# Fitting a minibinder to a charged loop and an alanine-rich helix

How does one small protein grip two chemically different surfaces? This site on glutathione-specific gamma-glutamylcyclotransferase from Hyphomicrobiales pairs a loop, where charged side chains sit between prolines, with a helix offering alanines and a methionine. A binder has to cover the nonpolar parts without cutting polar groups off from both water and bonding partners.

The target sequence: MTIRELGEKAQSIWVFGYGSLIWNPGFRYGNAQLGLLHGAHRSLSIISHHHRGTPERPGLVFGLTRGGSCRGMAFEVAADDWAEVKAYLDARELVTRVYRDVMRPVTLCDGRKVSALAYVVDERHEQFAGALSPEAQLAMIRAGIGISGRNVDYVLNTAQHLAKLGIYDKPLMQLAAELAKDANIQAA

The starting 90-residue minibinder: MKKLKINFKEGLAGMTLSEFLKYLREKYAPGEPPILYENKKMKISVVNTGKLFIVSLILYKEDGKTIKKIKTKVLTAEEAEEYLEKVLNQ

A model of the two together, with the target as the first chain:
Amino acid sequence: MTIRELGEKAQSIWVFGYGSLIWNPGFRYGNAQLGLLHGAHRSLSIISHHHRGTPERPGLVFGLTRGGSCRGMAFEVAADDWAEVKAYLDARELVTRVYRDVMRPVTLCDGRKVSALAYVVDERHEQFAGALSPEAQLAMIRAGIGISGRNVDYVLNTAQHLAKLGIYDKPLMQLAAELAKDANIQAA
Amino acid sequence: MKKLKINFKEGLAGMTLSEFLKYLREKYAPGEPPILYENKKMKISVVNTGKLFIVSLILYKEDGKTIKKIKTKVLTAEEAEEYLEKVLNQ
């Protein structure tokens, strides 16, 4: 059974968001709650040549990379809505094929364990930068400006949204703290 | 060792790859504009982040203007030397 076909057998299907999907899902859902995705972690490891950087001064955007776990938001989608929601998410997430759609175990904050759709990094993709030091990440983020704006604003905005939800991503918080020092000189 | 022809501001033309990387490590400060190498087939951008170099290989289509593909790597100085030598001497 394909992920698209899940709506034919299940009452509902879960979707996991780790970044902008959390505050801007853009699809209909019935229930949303915090959850822990197992087997992948949020990382700032995807090279951006267009939206948050240029080919000459690339930026970085988030992905889920293999290993560990990730605190995020799980959205419950009714079976009747699934085909439309899956098509929307594929159009949003699979454009460059840097991400792959997979089903992953998520522990909901209410204690239930569910299988949720997540878009994880294809680590063979040329846009995957691998493990970057905080120094390299900061250098790219500070310099990256693309058609969607400054890479700094993308990173700070993500950190702010996660913090409001009580999601404590220590590496991201440390990057955001360093970037916030720069923001005292210019408007964020 | 094959000599690279690099068309920079300030005239880095004629440097060997080793001389170029020594320049990057010793004189090219983090945060400065990218060092660019360009011909009809490609553009190479090198950005110094302090300890690592961000190297973008920008490949052109046959018209020499339209971007066909972009490859970006984050490399140590030694890795950048090996990569650039391979790219420029093939």
């Amino acid at each position: 059974m394909t992920i698209r076909e899940l709506g034919e057998k299940a009452q509902s299907i879960w979707v996991f968001g780790y970044g902008s999907l959390i505050w801007n899902p853009g699809f209909r859902y019935g229930n949303a709650q915090l959850g822990l995705l197992h087997g992948a972690h949020r990382s700032l490891s995807i090279i951006s040549h267009h939206h948050r950087g240029t080919p000459e001064r690339p930026g970085l955007v988030f992905g889920l990379t293999r290993g560990g776990s990730c605190r995020g938001m799980a959205f419950e989608v009714a079976a009747d809505d699934w085909a439309e929601v899956k098509a929307y998410l594929d159009a949003r997430e699979l454009v460059t094929r840097v991400y792959r759609d997979v089903m992953r175990p998520v522990t909901l904050c209410d204690g239930r364990k569910v299988s949720a759709l997540a878009y994880v990094v294809d680590e063979r993709h040329e846009q995957f930068a691998g493990a970057l030091s905080p120094e390299a990440q900061l250098a790219m983020i500070r310099a990256g400006i693309g058609i969607s704006g400054r890479n700094v604003d993308y990173v700070l905005n993500t950190a702010q949204h996660l913090a409001k939800l009580g999601i404590y991503d220590k590496p991201l918080m440390q990057l955001a703290a360093e970037l916030a020092k720069d923001a005292n000189i210019q408007a964020a | 060792m094959k000599k690279l022809k690099i068309n920079f501001k300030e005239g880095l033309a004629g440097m060997t790859l080793s001389e170029f990387l020594k320049y990057l490590r010793e004189k090219y400060a983090p945060g400065e504009p990218p060092i660019l190498y360009e011909n009809k087939k490609m553009k190479i951008s090198v950005v110094n982040t302090g300890k690592l170099f961000i190297v973008s290989l920008i490949l052109y289509k046959e018209d020499g203007k339209t971007i066909k593909k972009i490859k970006t790597k984050v490399l140590t100085a030694e890795e950048a030397e090996e990569y650039l030598e391979k790219v420029l001497n093939q």

At the outset, the binder's strands and loops lie against the target's P55–P58 loop, its helix around A136–M140, and nearby residues including I47 and H49. Each round edits the baseline, the best design so far. Nothing here is measured; every structure and outcome is a prediction.

## 1. K51L/L52W

Is K51L/L52W likely to gain or lose affinity for the target?

Result: It is predicted to lose affinity.

Binder L52, on strand 3, rests against target A136, while loop residue K51 has no stable partner. The variant cannot be placed reliably on the target. Tryptophan may be too bulky here, but the two edits cannot be judged separately.

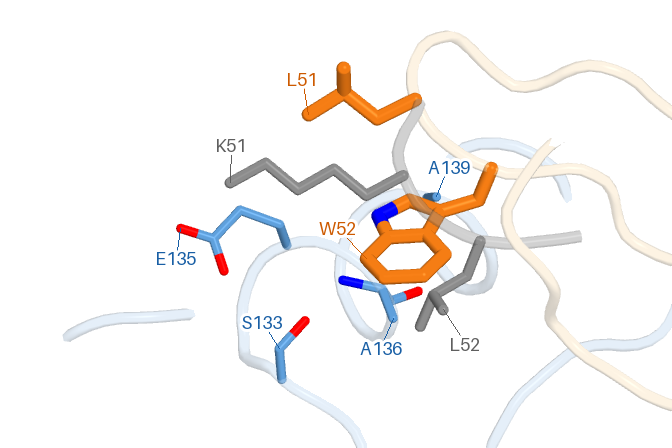
K51L/L52W near target S133, E135, A136 and A139, with old side chains gray, new ones orange and target residues blue. Dashes in these pictures mark polar contacts in a single prediction; the text counts only contacts that most of the models share.

## 2. T49Q

Up, down or flat: where does T49Q send binding?

Result: Up, by prediction. T49Q enters the baseline.

In a binder loop, T49 touches target A139. The longer glutamine also reaches A143, and that wider coverage of the helix plausibly helps. Binder L52 adds target E135 and A139, and binder V74 trades target L132 for A136. The gain comes despite losing binder K69's salt bridge to target E126 and binder T72's hydrogen bond to target H49.

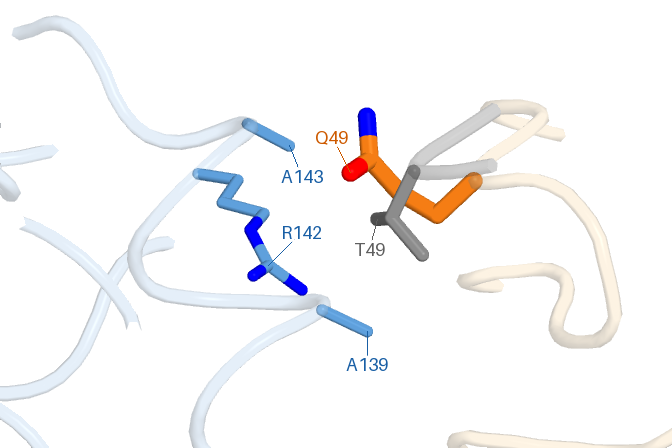
An overlay of T49Q beside target A139, R142 and A143.

## 3. P30V/T72G

How would P30V/T72G change the binder's engagement with the target?

Result: It greatly weakens predicted engagement.

Binder T72, on strand 4, lies against target I47 and P58, while loop residue P30 grazes target R57. No dependable binding arrangement emerges after the edits. Glycine removes packing surface and suits strands poorly, and replacing proline can loosen a loop, so either could contribute.

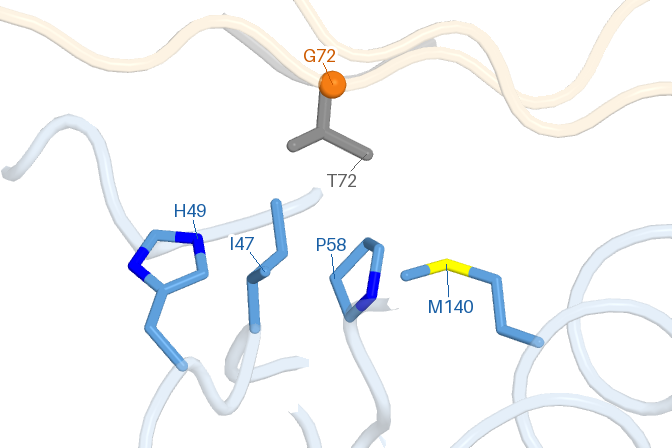
An overlay of T72G among target I47, H49, P58 and M140.

## 4. V47W/I58V

Should V47W/I58V gain or lose affinity?

Result: It is expected to lose affinity.

On binder strand 2, V47 contacts target R57, and tryptophan extends that to P58 and A143. On strand 3, I58 covers target P55 and E56, but valine keeps only P55. Elsewhere, binder P34 gains packing against the target loop while P33 and K43 lose it. The added contacts apparently do not repay the losses.

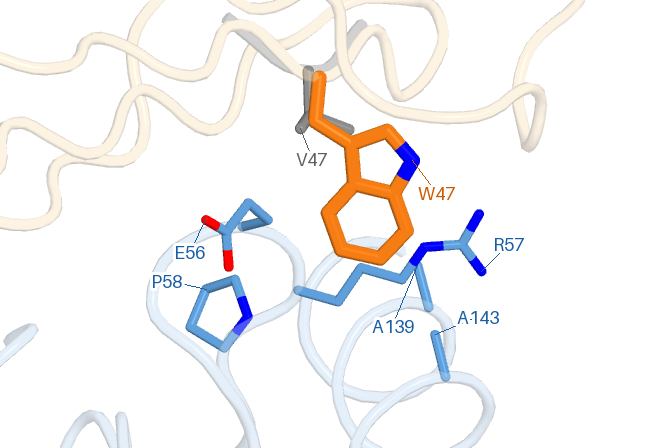
An overlay of V47W with target E56, R57, P58, A139 and A143.

## 5. K43Q

Does binding go up, go down or stay flat with K43Q?

Result: Sharply down, in the prediction.

Binder K43, on strand 2, lies along target E56 and forms a salt bridge with it. Glutamine can hydrogen-bond but carries no charge, and the variant's placement becomes uncertain. The charge pair therefore looks like an anchor.

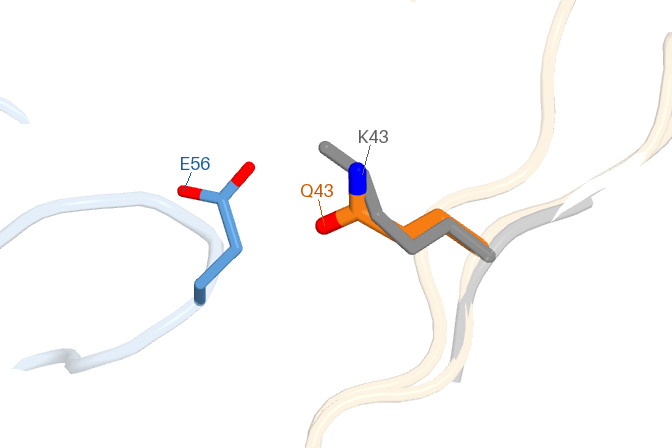
An overlay of K43Q next to target E56.

## 6. S56F

What would S56F do to engagement?

Result: Modelled engagement becomes much weaker.

Binder S56, on strand 3, hydrogen-bonds to the backbone of target P55. Phenylalanine removes the hydroxyl and probably crowds the loop with its ring. No convincing complex is predicted.

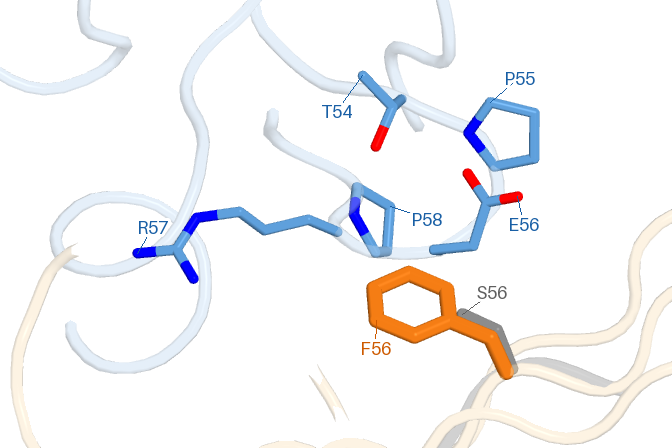
An overlay of S56F against target T54, P55, E56, R57 and P58.

## 7. I58V

Is I58V alone likely to gain or lose affinity?

Result: A large loss is predicted.

Binder I58 covers target P55 and E56, whereas valine, one carbon smaller, only brushes P55. Binder S45 also loses its hydrogen bond to the target E56 backbone. Reach seems to matter here. Round 4 fares less badly against the same baseline, suggesting that V47W partly cushions this edit.

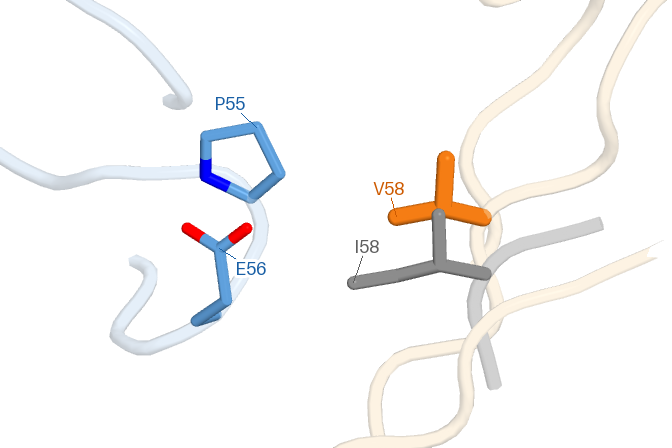
I58V beside target P55 and E56.

## 8. Q49F

Up, down or flat: how does Q49F affect binding?

Result: Predicted binding goes far down.

Binder Q49 lies over target A139 and A143, but with phenylalanine the binder finds no reliable position. Although alanines invite a nonpolar partner, a rigid ring may not fit where a slender, flexible glutamine does.

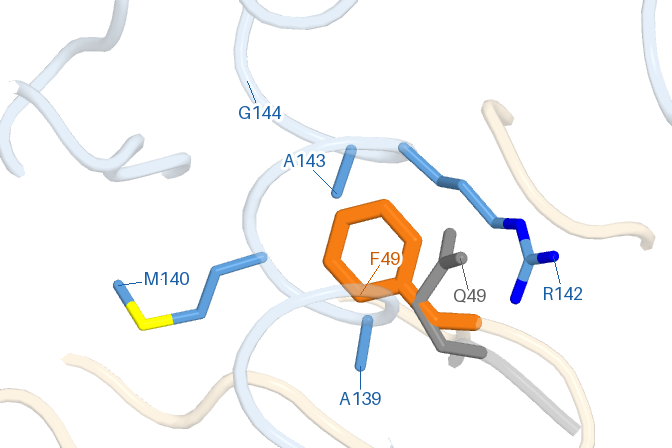
An overlay of Q49F near target A139, M140, R142, A143 and G144.

## 9. A29K

How would A29K alter engagement?

Result: It strengthens predicted engagement. A29K joins T49Q in the baseline.

Neither alanine nor lysine at this binder loop position makes a lasting contact with the target, so the contacts do not explain the gain.

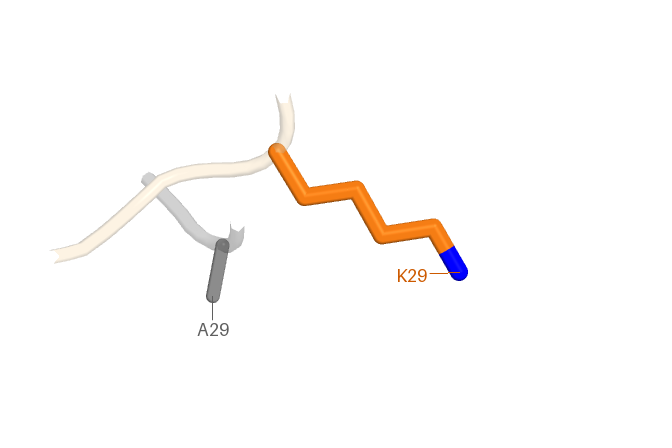
A29K, with no target residue close enough to draw.

## 10. I70Q/V74L

Would I70Q/V74L gain or lose affinity?

Result: It is expected to lose a great deal.

On binder strand 4, I70 sits against target H49 and P55, and V74 against target A136 and M140. The variant has no well-defined fit. Glutamine may put a polar amide where hydrocarbon is preferred, or leucine may be the wrong shape for the helix; this round cannot distinguish them.

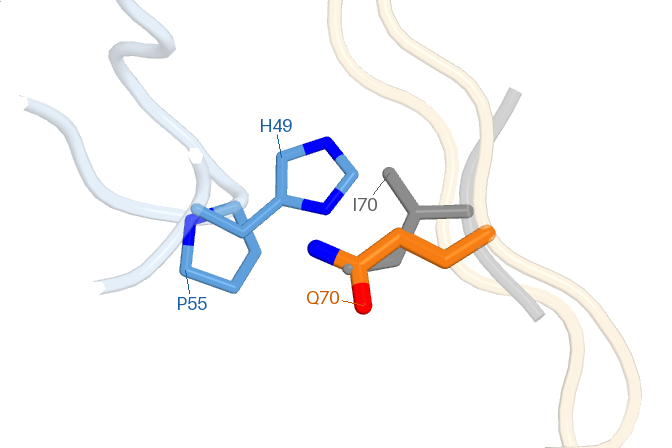
An overlay of I70Q with target H49 and P55.

## 11. G31K/S56I

Is binding up, down or flat with G31K/S56I?

Result: Computed binding is steeply down.

The backbone of binder loop residue G31 hydrogen-bonds to target R57, and binder S56 bonds to the target P55 backbone. The edited binder cannot be positioned with confidence. Like phenylalanine, isoleucine adds bulk and removes the hydroxyl, although losing glycine's flexibility could also hurt.

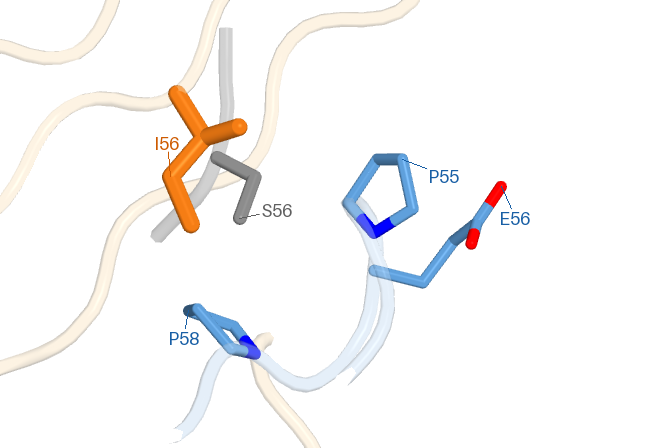
S56I near target P55, E56 and P58.

## 12. L12G/S45A

How would engagement respond to L12G/S45A?

Result: It is predicted to strengthen. Both edits join the baseline.

Binder loop position 12 has no persistent target contact before or after. On strand 2, A45 keeps serine's packing against target E56 but gives up the hydrogen bond to its backbone. That bond appears dispensable, perhaps because it barely repays the cost of taking a hydroxyl out of water. Neither edit can be credited alone.

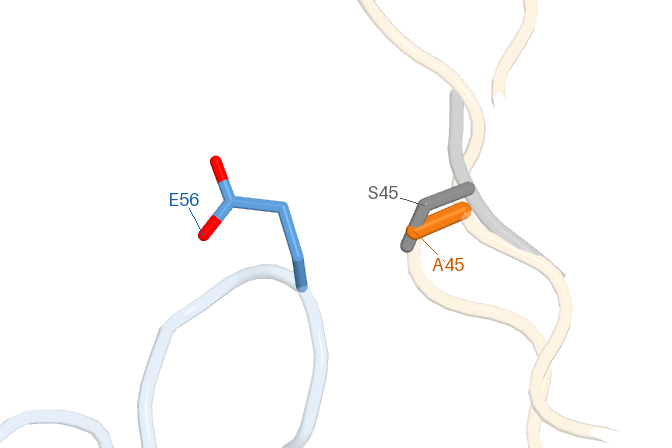
S45A next to target E56.

## 13. L36P

Is L36P likely to gain or lose affinity?

Result: A loss is predicted.

Binder L36, on strand 1, only skims target E56, and proline keeps no regular contact. Proline also lacks the backbone NH used in strand pairing, so the cost may lie in the binder's own structure.

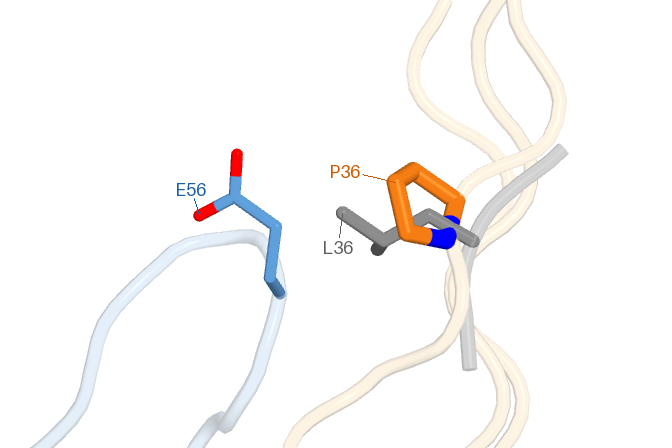
L36P near target E56.

## 14. I58L

Up, down or flat: what does I58L do to binding?

Result: Down, as modelled.

Leucine still meets target P55 and E56, but binder loop residue I67 loses contact with P55. Leucine and isoleucine are the same size and branch differently, which suggests that shape matters for seating the neighbours.

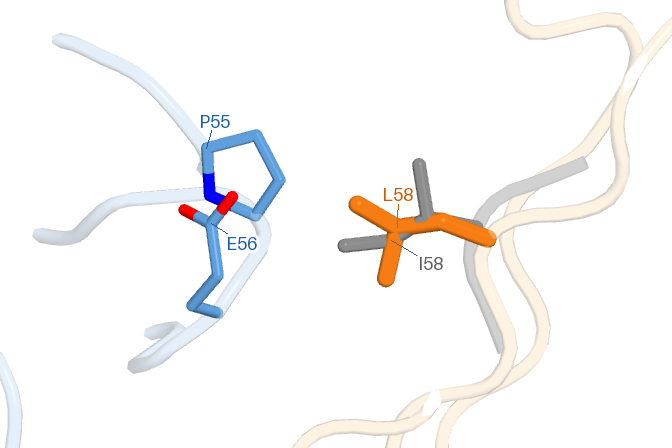
I58L beside target P55 and E56.

## 15. I58V

How would I58V change engagement now that the baseline also carries L12G, A29K and S45A?

Result: It weakens predicted engagement.

Valine again gives up target E56 and scarcely reaches P55, and this time binder I67 also comes off P55. The penalty is milder than in round 7, but still points to a side chain too short for its place.

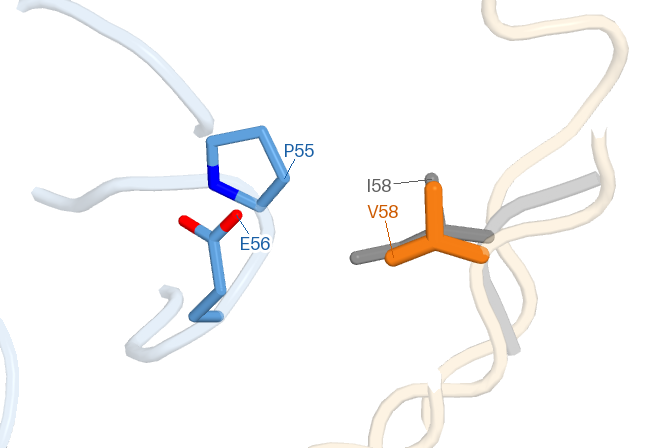
I58V with target P55 and E56.

## 16. L52V

Should L52V gain or lose affinity?

Result: It is predicted to lose heavily.

Binder L52 spans target E135, A136 and A139, while valine just grazes A136. Binder Q49, I67 and V74 lose target A143, P55 and A136, respectively. Binder T72 regains its hydrogen bond to target H49, and V74 returns to target L132. The shorter side chain seems to undo much of the fit gained in round 2.

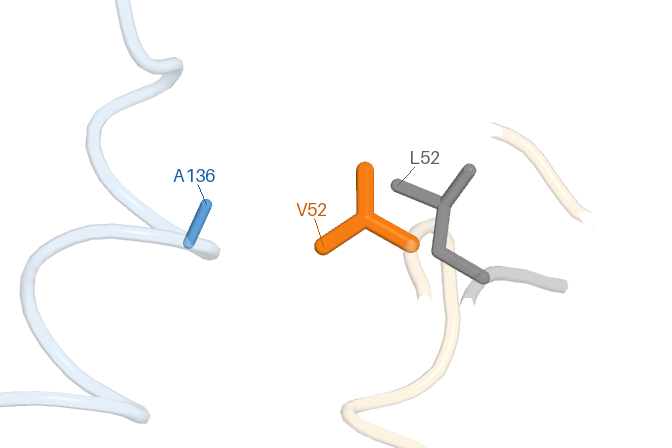
An overlay of L52V beside target A136.

## What this target wants

The best design comes from round 12 and carries L12G/A29K/S45A/T49Q. It is predicted to bind far better than the start, with a confidently modelled interface.

Its sequence: MKKLKINFKEGGAGMTLSEFLKYLREKYKPGEPPILYENKKMKIAVVNQGKLFIVSLILYKEDGKTIKKIKTKVLTAEEAEEYLEKVLNQ

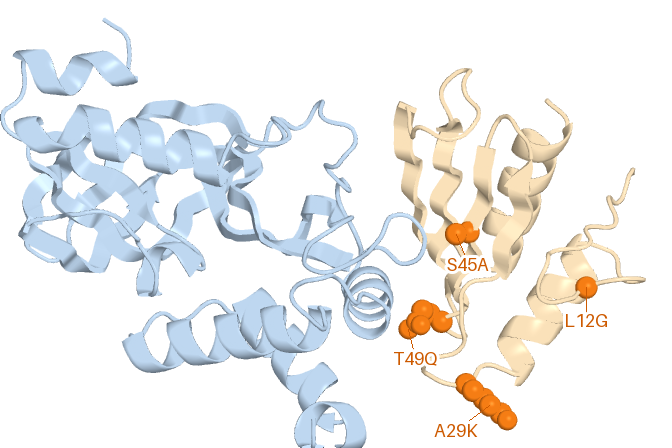
The whole final complex, with the target pale blue, the binder pale orange and side chains that differ from the start as orange spheres.

At the target loop, the predictions favor a positive charge at binder position 43 for target E56, a small hydrogen-bond donor at binder 56 for the target P55 backbone, and isoleucine at binder 58. Alanine suffices at binder 45. Binder P34, V47, I54, I67 and I70 add nonpolar packing, while the binder E32 backbone bonds to target R57 and binder T72 covers target I47.

At the target helix, they favor leucine's reach at binder 52 and a flexible glutamine at 49, with binder V74 against target A136 and M140. Lysine at binder 29 is also preferred, for unclear reasons.

The predictions argue against neutralizing binder K43, shortening L52 or I58, rebranching I58, placing phenylalanine at 49 or 56, and putting proline at 36. Overall, they favor closely fitted, modestly sized side chains around a few well-placed polar contacts.